Target, 2-dehydro-3-deoxy-6-phosphogalactonate aldolase from Gammaproteobacteria: MNKLFSQYLQQNPIIAILRGIQPQNCLAISQILYDLGIRIIEVPLNSPNPFISIQRLADTFQHKAIIGAGTVLTDQQVEQVYQAGGKIIIAPNLDLQVGIAAKQRQMLWLPGVFTPSEAFLALNHGADALKIFPAEAISPQTIKAWRTVLPVTSKLIAVGGINHHNIHLYLTYCDGIGIGNGLFNVGDDTATVLNKTKSILQTIN

Starting nanobody, numbered sequentially along its chain: DVQLVESGGGLVQPGGSLRLSCAASESISSIRYLAWYRQGPGEQRELVAVINKYGDTRYADSVKGRFTISRDNAKNMVYLLMSNLRPEDTAVYYCNRKFFEPWGQGTQVTVSS

A model of the two together, with the target as the first chain:
């Protein structure tokens, strides 16, 4: 799983965040993202019926993309994502019980961190990548400084406030970028998602 | 697909320097991560240096301050400048896109008095 995750980030560094997606829309929206080259998709658990959406996505994309959940705050939620067929657990914070639950199920675990101390704690407990959140509150130069002490194998994913204007600044020092509103807002039709996603991908190409 | 061919290995004394080259069959300008790996006798292959498409570099602790990775997109070349070499640096060195298979033949570096 970690090897596949790393290969997908090398090919396309975008993690799609489908906050607020409805189960009836998730397949059509995700197919557009997939066709444009996105291979990692998360459904935040504060979305409507998120486990139904995750199940539908996992059933459709299980061998073609990595599907999972964001805003995972508890070990019970990790179990629910696992039962839905999710493979990646993304959190806004560093909760070791969430990490333990994810790693026990051989899932990817991306805890939110904002300091080097949190980063090292997460890595020491098996984090597959570090979610730097909210990224807009930390300069790219600060992330560069983290790189001087983090293991060379560490993966950094910048999330929060990243758009087509600033994405290249964070990609200089990060391995991936999590994008929500820049790809999908509640109420967007498929044409809107296509245009938004093309705009982001053109900027990073 | 892009083929990467390593060269520049050889026998060198402890404390010496050596430059490894990696020639790409086509443009590397869009490749997000290029890396040097090494594999010593009976050991697993390890990542020693990474350079991304923006020029940012990262190094394993065992080689920091001694090794320098660079890329020349105009010539489709990746380089590894190794200085202050130690016997522990003896290995077959491989150039590859980070996280990709298959591997090339590699180039042997031997550090011995």
């Amino acid at each position: 799983m970690n090897k596949l995750f790393s290969q997908y980030l090398q090919q396309n560094p975008i993690i799609a965040i489908l906050r607020g997606i409805q189960p009836q829309n998730c397949l059509a929206i995700s197919q557009i993202l997939y066709d444009l080259g996105i291979r990692i998709i998360e459904v935040p658990l504060n979305s409507p019926n998120p486990f139904i959406s995750i199940q539908r996505l996992a059933d459709t994309f299980q061998h073609k993309a990595i599907i999972g959940a964001g805003t995972v705050l508890t070990d019970q939620q990790v179990e629910q994502v696992y039962q839905a067929g999710g493979k990646i657990i993304i959190a806004p914070n560093l909760d070791l019980q969430v990490g333990i639950a994810a790693k026990q199920r051989q899932m990817l675990w991306l805890p939110g961190v904002f300091t080097p101390s949190e980063a090292f704690l997460a890595l020491n407990h098996g984090a597959d990548a570090l979610k730097i959140f909210p990224a807009e509150a930390i300069s790219p130069q600060t992330i560069k400084a983290w790189r001087t002490v983090l293991p060379v194998t560490s993966k950094l994913i910048a999330v929060g406030g990243i758009n087509h204007h600033n994405i290249h600044l964070y990609l200089t020092y990060c391995d991936g970028i999590g994008i929500g509103n820049g790809l999908f807002n509640v109420g967007d039709d498929t044409a809107t998602v296509l245009n938004k996603t093309k705009s982001i991908l053109q900027t990073i190409n | 697909d892009v083929q990467l061919v390593e060269s520049g290995g050889g026998l060198v004394q402890p404390g010496g320097s050596l430059r490894l080259s990696c020639a790409a069959s086509e443009s590397i300008s869009s490749i997000r991560y290029l890396a040097w790996y090494r594999q010593g006798p009976g050991e697993q292959r390890e990542l020693v240096a990474v350079i991304n498409k923006y020029g940012d570099t990262r190094y394993a602790d065992s080689v920091k301050g001694r090794f320098t990775i660079s890329r020349d997109n105009a010539k489709n070349m990746v380089y590894l400048l190794m200085s202050n070499l130690r016997p522990e640096d003896t290995a077959v060195y491989y150039c590859n896109r980070k996280f990709f298979e298959p591997w090339g033949q590699g180039t042997q570096v031997t550090v011995s008095s």

All structures here are modeled, so every effect on binding is a prediction rather than a measurement.

## Mutant 1: positions 32 and 100

Problem: Could Arg32Phe in CDR1 and Phe100Trp in CDR3 cost the binder some of its grip?

Solution: Yes, the predicted grip loosens sharply. In the starting design, our first baseline, Arg32 lies against target Gln10 and Pro13, and Phe100 also rests on Gln10. The mutant has no reliable docked position, so neither swap can be singled out.

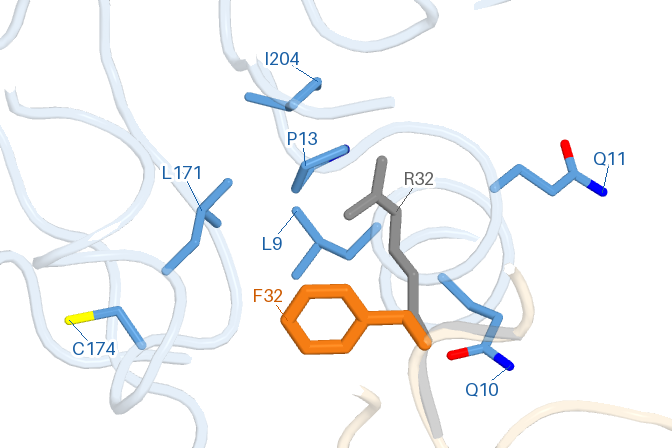
Arg32Phe, overlaid on the baseline pose near target Gln10 and Pro13, with the old side chain gray, the new one orange and target residues blue. Throughout, dashed lines are the polar contacts of just the one model drawn; some don't hold up in repeat predictions, and the text doesn't count them.

## Mutant 2: positions 32, 54 and 97

Problem: Were the binder to carry Arg32Phe, Tyr54Phe and Arg97Lys, how would it fare?

Solution: Likely worse than the baseline. Tyr54 in CDR2 normally sits against target Leu171 and Thr172, while Arg97 in CDR3 only grazes target Gln10. The swaps remove a charge, drop a hydroxyl and shorten a basic side chain, but the pose is too uncertain to show which matters.

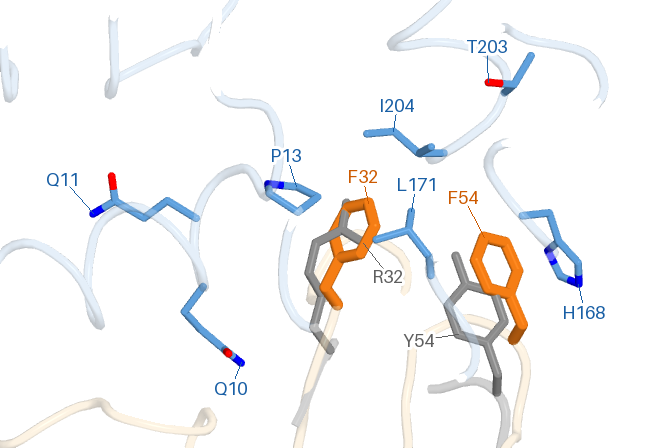
Arg32Phe and Tyr54Phe near target Gln10, Pro13, His168 and Leu171.

## Mutant 3: positions 32, 54 and 100

Problem: Do Arg32Phe, Tyr54Phe and Phe100Trp together compromise recognition of the target?

Solution: Yes, predicted recognition is badly compromised. The original side chains cover target Gln10, Pro13, Leu171 and Thr172, whereas their replacements find no dependable arrangement. All the mutants so far share Arg32Phe, but none tests it alone.

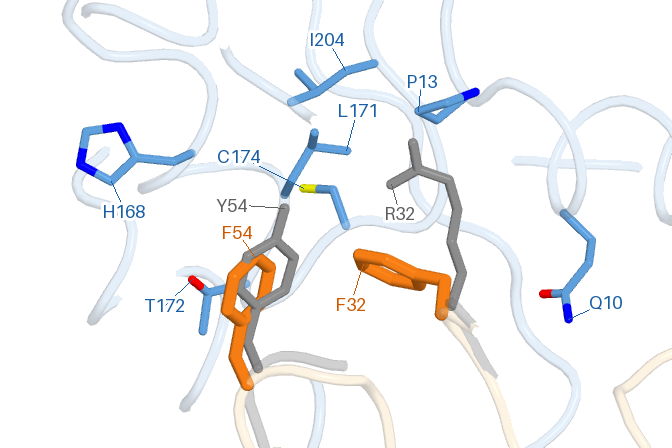
Arg32Phe and Tyr54Phe, overlaid on the baseline pose near target Pro13, Leu171 and Thr172.

## Mutant 4: positions 31, 52 and 59

Problem: Should Ile31Met with Asn52Ser and Tyr59Lys be considered a gain-of-binding mutant?

Solution: No, it is predicted to lose much of its binding. Ile31 in CDR1 and Tyr59 in CDR2 merely brush target Gln10 and Val152, respectively, but Asn52 in CDR2 hydrogen-bonds to the backbone of target Thr172. Serine may be too short for that bond, though no trustworthy pose emerges to confirm it.

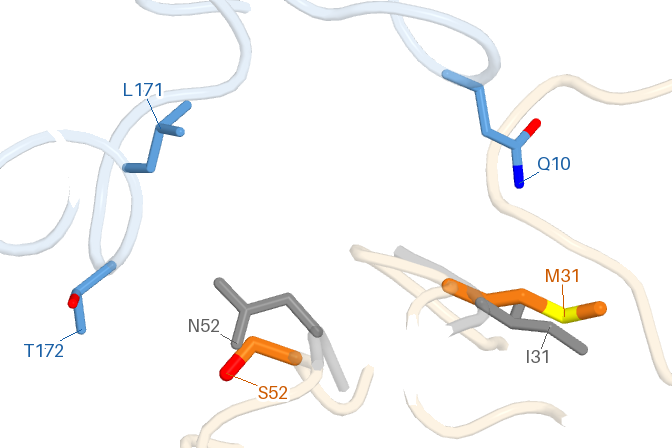
Asn52Ser and Ile31Met near target Gln10, Leu171 and Thr172.

## Mutant 5: position 98

Problem: Would Lys98Leu in CDR3 hurt how this binder sticks to the target?

Solution: Yes, it is predicted to hurt a great deal. Lys98 has only glancing contact with target Gln10, Val152 and Asp175, yet with leucine the binder no longer docks convincingly. Such light contacts do not explain so large a loss.

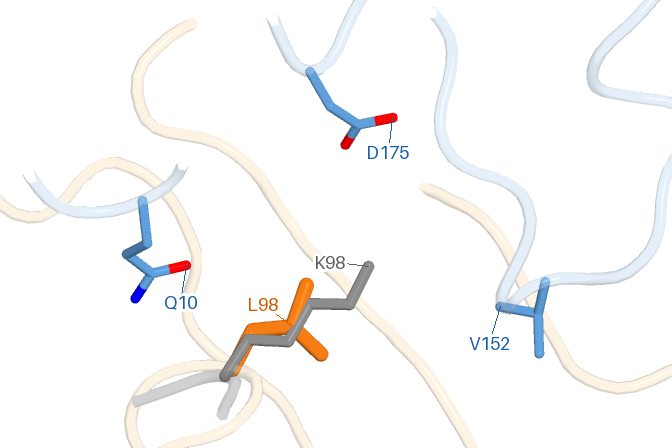
Lys98Leu near target Gln10, Val152 and Asp175.

## Mutant 6: position 100

Problem: Could Phe100Tyr weaken the binder's hold?

Solution: No, the predicted hold stays about as before, and the baseline stands. Phenylalanine presses on target Gln10, while tyrosine just skims target Gln7. That packing therefore seems to count for little in this background.

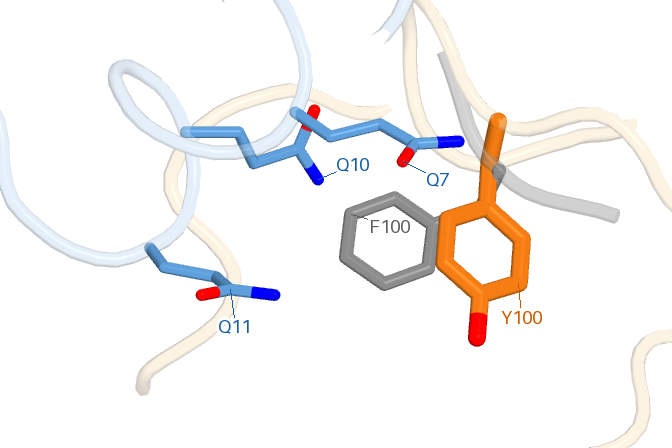
Phe100Tyr near target Gln7, Gln10 and Gln11.

## Mutant 7: positions 32, 33 and 97

Problem: With Arg32Phe, Tyr33Gln and Arg97Lys, how would the binder compare with the baseline?

Solution: Likely far better, and this mutant becomes the baseline. Phe32 leaves target Gln10, keeps Pro13 and reaches Leu171 and Asp175, plausibly because a nonpolar ring suits the proline and leucine.

Gln33 in CDR1 gives up tyrosine's packing and its hydrogen bond to the backbone of target Cys174. It retains a hydrogen bond to target Asp175 and another from its own backbone to Gln10. Lys97 now leans on target Gln10, while binder Tyr54 gains target His168 and binder Phe100 gains target Gln11.

Arg32Phe appears in three earlier losses, so its neighbors seem to matter. The smaller residue at 33 may give the ring room, but the credit belongs to the trio.

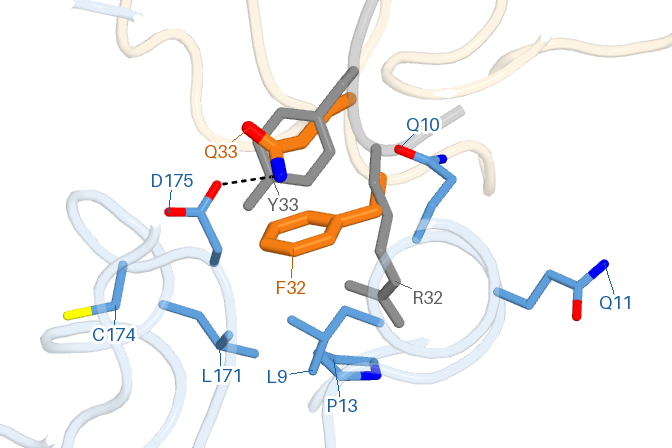
Arg32Phe and Tyr33Gln near target Gln10, Pro13, Leu171 and Asp175.

## Mutant 8: position 54

Problem: Does Tyr54Phe on its own impair recognition?

Solution: Yes, predicted recognition suffers heavily. Both rings lie against target His168, Leu171 and Thr172, so the contacts do not account for the drop. The hydroxyl is the only chemical difference, which suggests that it matters and that its removal may also have burdened mutants 2 and 3.

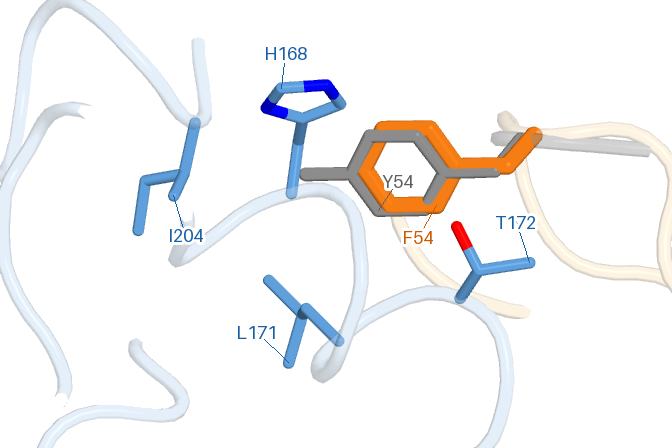
Tyr54Phe near target His168, Leu171 and Thr172.

## Mutant 9: positions 99 and 100

Problem: Does Phe99Lys with Phe100Tyr count as a gain of binding?

Solution: No, predicted binding falls steeply, leaving no credible pose. In the baseline, Phe99 in CDR3 covers target Ser6 and Lys155, and its backbone hydrogen-bonds to target Gln7. Phe100 spans target Gln7, Gln10 and Gln11. Lysine at 99 would trade a ring for a positive charge beside target Lys155. It is the likelier culprit, although Phe100Tyr was neutral only in the older background.

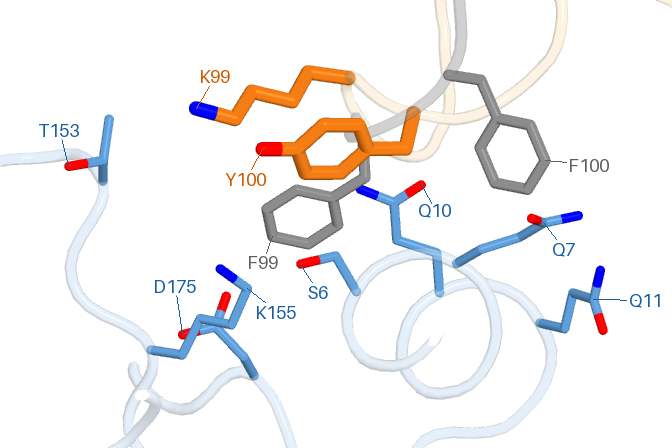
Phe99Lys and Phe100Tyr near target Ser6, Gln7, Gln10 and Lys155.

## Mutant 10: positions 98 and 100

Problem: Would Lys98Leu with Phe100Trp hurt the binder's attachment?

Solution: No, the pair is predicted to help, and both swaps join the baseline. Lys98, which by now forms a salt bridge with target Asp175, gives way to a leucine that only brushes Gln10 and Asp175. Trp100 lies on target Gln7 and Gln11, with less contact at Gln10. Binder Arg58 in CDR2 newly rests on target Val152 and hydrogen-bonds to its backbone.

The added contacts may outweigh the lost salt bridge. Lys98Leu alone does badly in the starting design, so its effect appears to depend on the surrounding residues.

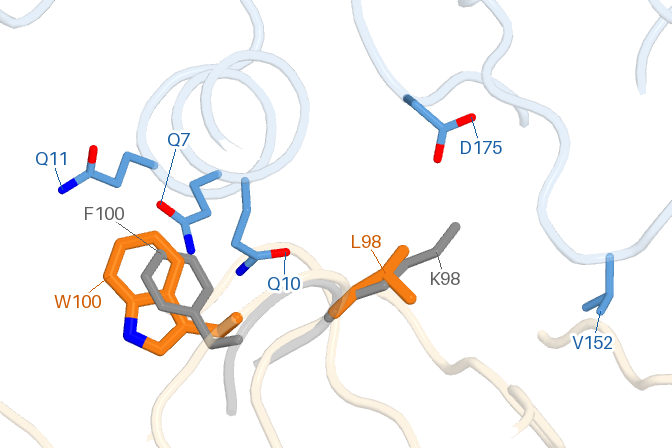
Phe100Trp and Lys98Leu near target Gln7, Gln11, Val152 and Asp175.

## Mutant 11: position 54

Problem: Could Tyr54Ile loosen the binder's grip?

Solution: Yes, the modeled grip is much looser. Isoleucine keeps target Thr172 but loses His168 and Leu171. A short, branched side chain apparently cannot span this helical patch, and like phenylalanine it lacks the hydroxyl.

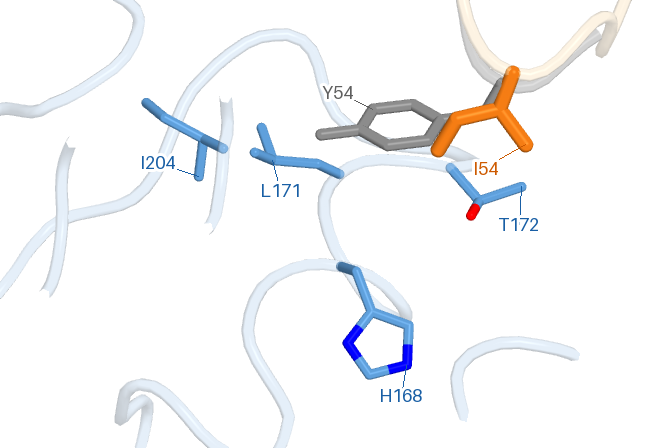
Tyr54Ile near target His168, Leu171 and Thr172.

## Mutant 12: positions 50, 98 and 100

Problem: Were the binder to take on Val50Leu, Leu98Lys and Trp100Ile, how would it do?

Solution: Likely far worse than the baseline. Val50 in CDR2 has no lasting target contact, Leu98 has only faint ones, and Trp100 covers target Gln7 and Gln11. Losing that broad ring could be costly, as could extra bulk at 50, but the mutant's placement is too doubtful to tell.

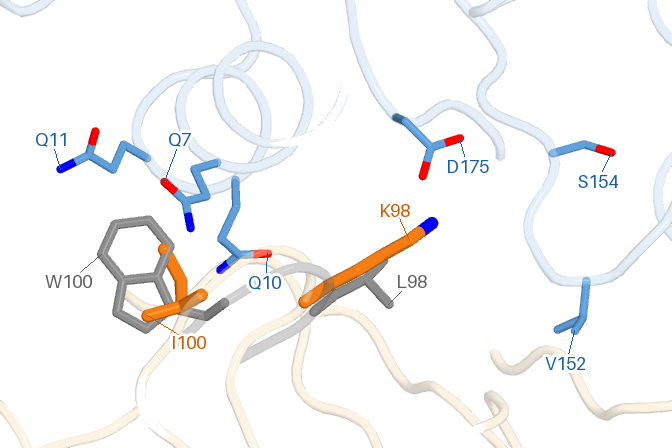
Leu98Lys and Trp100Ile, overlaid on the baseline pose near target Gln7, Gln11 and Asp175.

## Mutant 13: position 98

Problem: Does Leu98Gln compromise recognition?

Solution: Yes, recognition is predicted to decline. Leucine grazes target Gln10 and Asp175, and glutamine grazes only Gln10. Elsewhere, binder Phe32 comes off target Pro13 and binder Arg58 stops packing against target Val152. In this background, leucine may act indirectly by helping to seat other side chains.

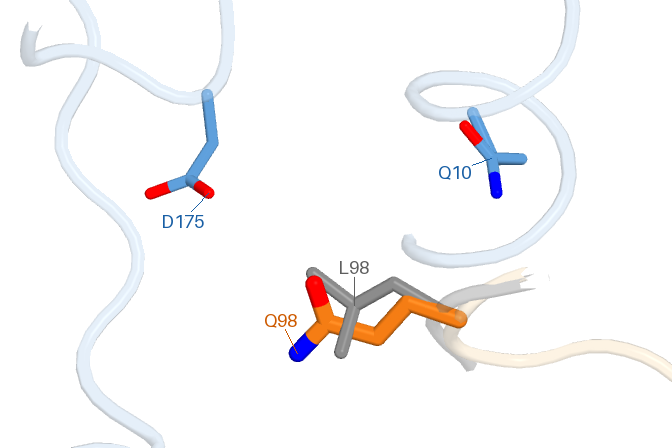
Leu98Gln near target Gln10 and Asp175.

## Mutant 14: position 52

Problem: Should Asn52Phe be considered a gain-of-binding swap?

Solution: No, the predicted loss is large, and no clear pose remains. Asparagine's amide hydrogen-bonds to the backbone of target Thr172, which a bulky phenyl ring cannot do. Together with the serine in mutant 4, this suggests a need for a polar group of the right reach.

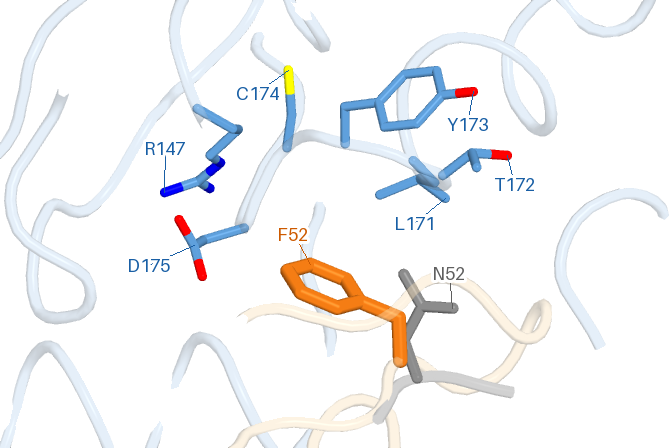
Asn52Phe near target Leu171, Thr172 and Tyr173.

## Mutant 15: positions 31, 54 and 101

Problem: Would Ile31Val, Tyr54Trp and Glu101Leu hurt how the binder sticks?

Solution: Yes, they are predicted to hurt severely. Valine skims target Gln10 just as isoleucine does. Trp54 keeps target Leu171 and Thr172 but loses His168. Leu101 in CDR3 forfeits glutamate's packing and salt bridge with target Lys3, and only brushes Gln7. Either of the last two swaps could explain the result.

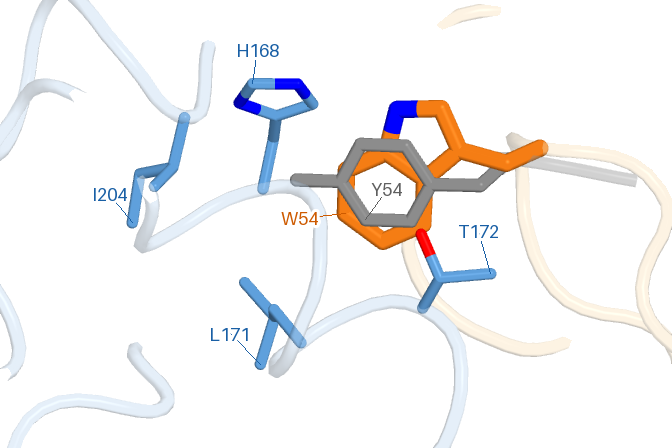
Tyr54Trp near target His168, Leu171 and Thr172.

## Mutant 16: position 56

Problem: Could Asp56Ala in CDR2 cost the binder some grip?

Solution: No, the predicted grip tightens, and the swap enters the baseline. Alanine sits against target Thr172 and Tyr173 as aspartate does, while binder Asn52 adds a hydrogen bond to the backbone of target Leu171. Aspartate makes no salt bridge here, so a methyl group probably avoids the cost of partly burying a charge and may let the loop settle.

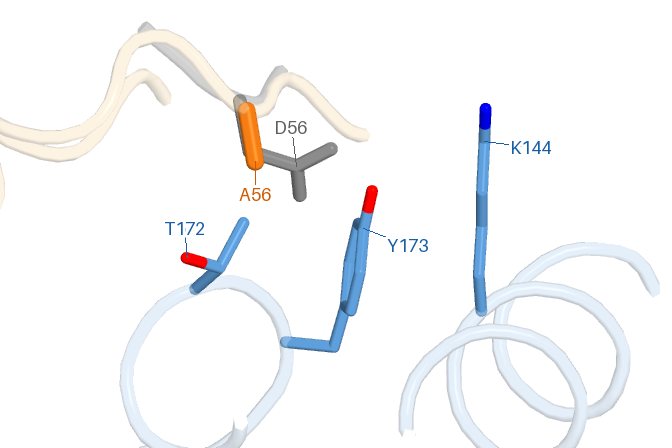
Asp56Ala near target Thr172 and Tyr173.

## Mutant 17: positions 32 and 98

Problem: Carrying Phe32Val and Leu98Met, how would the binder fare?

Solution: Likely far worse, so the baseline stays. Valine abandons target Pro13, Leu171 and Asp175 and merely grazes Gln10. Methionine, like leucine, makes only light contact, now with target Gln10 and Val152. Binder Asn52 also loses its bond to target Leu171, and binder Lys97 its packing on target Gln10. The missing ring is the more visible cause, though it is not tested separately.

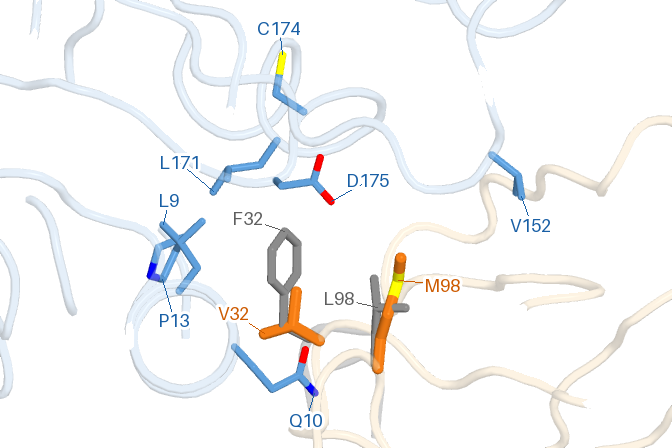
Phe32Val and Leu98Met near target Pro13, Val152, Leu171 and Asp175.

## What the predictions favor

The best design is mutant 16, which carries Arg32Phe, Tyr33Gln, Asp56Ala, Arg97Lys, Lys98Leu and Phe100Trp. It has a confidently modeled interface and is predicted to bind far better than the start.

Final sequence: DVQLVESGGGLVQPGGSLRLSCAASESISSIFQLAWYRQGPGEQRELVAVINKYGATRYADSVKGRFTISRDNAKNMVYLLMSNLRPEDTAVYYCNKLFWEPWGQGTQVTVSS

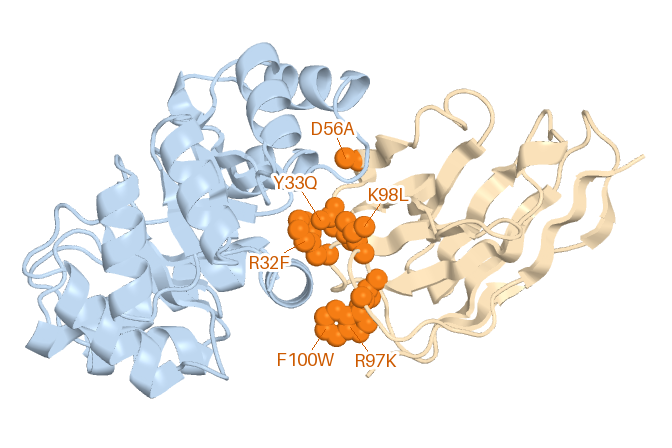
The final complex, with the target pale blue, the binder pale orange and the side chains that differ from the start as orange spheres.

In CDR1, the predictions favor phenylalanine at 32 over target Pro13 and Leu171, paired with glutamine at 33 to hydrogen-bond to target Asp175.

In CDR2, they favor asparagine at 52 for the backbone of target Leu171 and Thr172, tyrosine at 54 across target His168, Leu171 and Thr172, and a small, uncharged alanine at 56 against target Tyr173. Binder Arg58 forms a salt bridge with target Asp175 despite lying near target Arg147. It is never varied, nor are binder Lys53 and the framework's Leu47 and Lys64, so their contacts remain untested.

In CDR3, the preferred set is lysine at 97 on target Gln10, leucine at 98, phenylalanine at 99 on target Ser6 and Lys155, tryptophan at 100 over target Gln7, Gln10 and Gln11, and glutamate at 101 opposite target Lys3. The evidence here comes mostly from combined swaps.

The predictions argue against replacing binder Tyr54 or Asn52 and, less directly, against shrinking the rings at 32 and 100, placing a positive charge at 99 or removing the acid at 101. They also warn against assuming that a swap transfers between backgrounds, since Arg32Phe, Lys98Leu and Phe100Trp each appear in both losses and gains.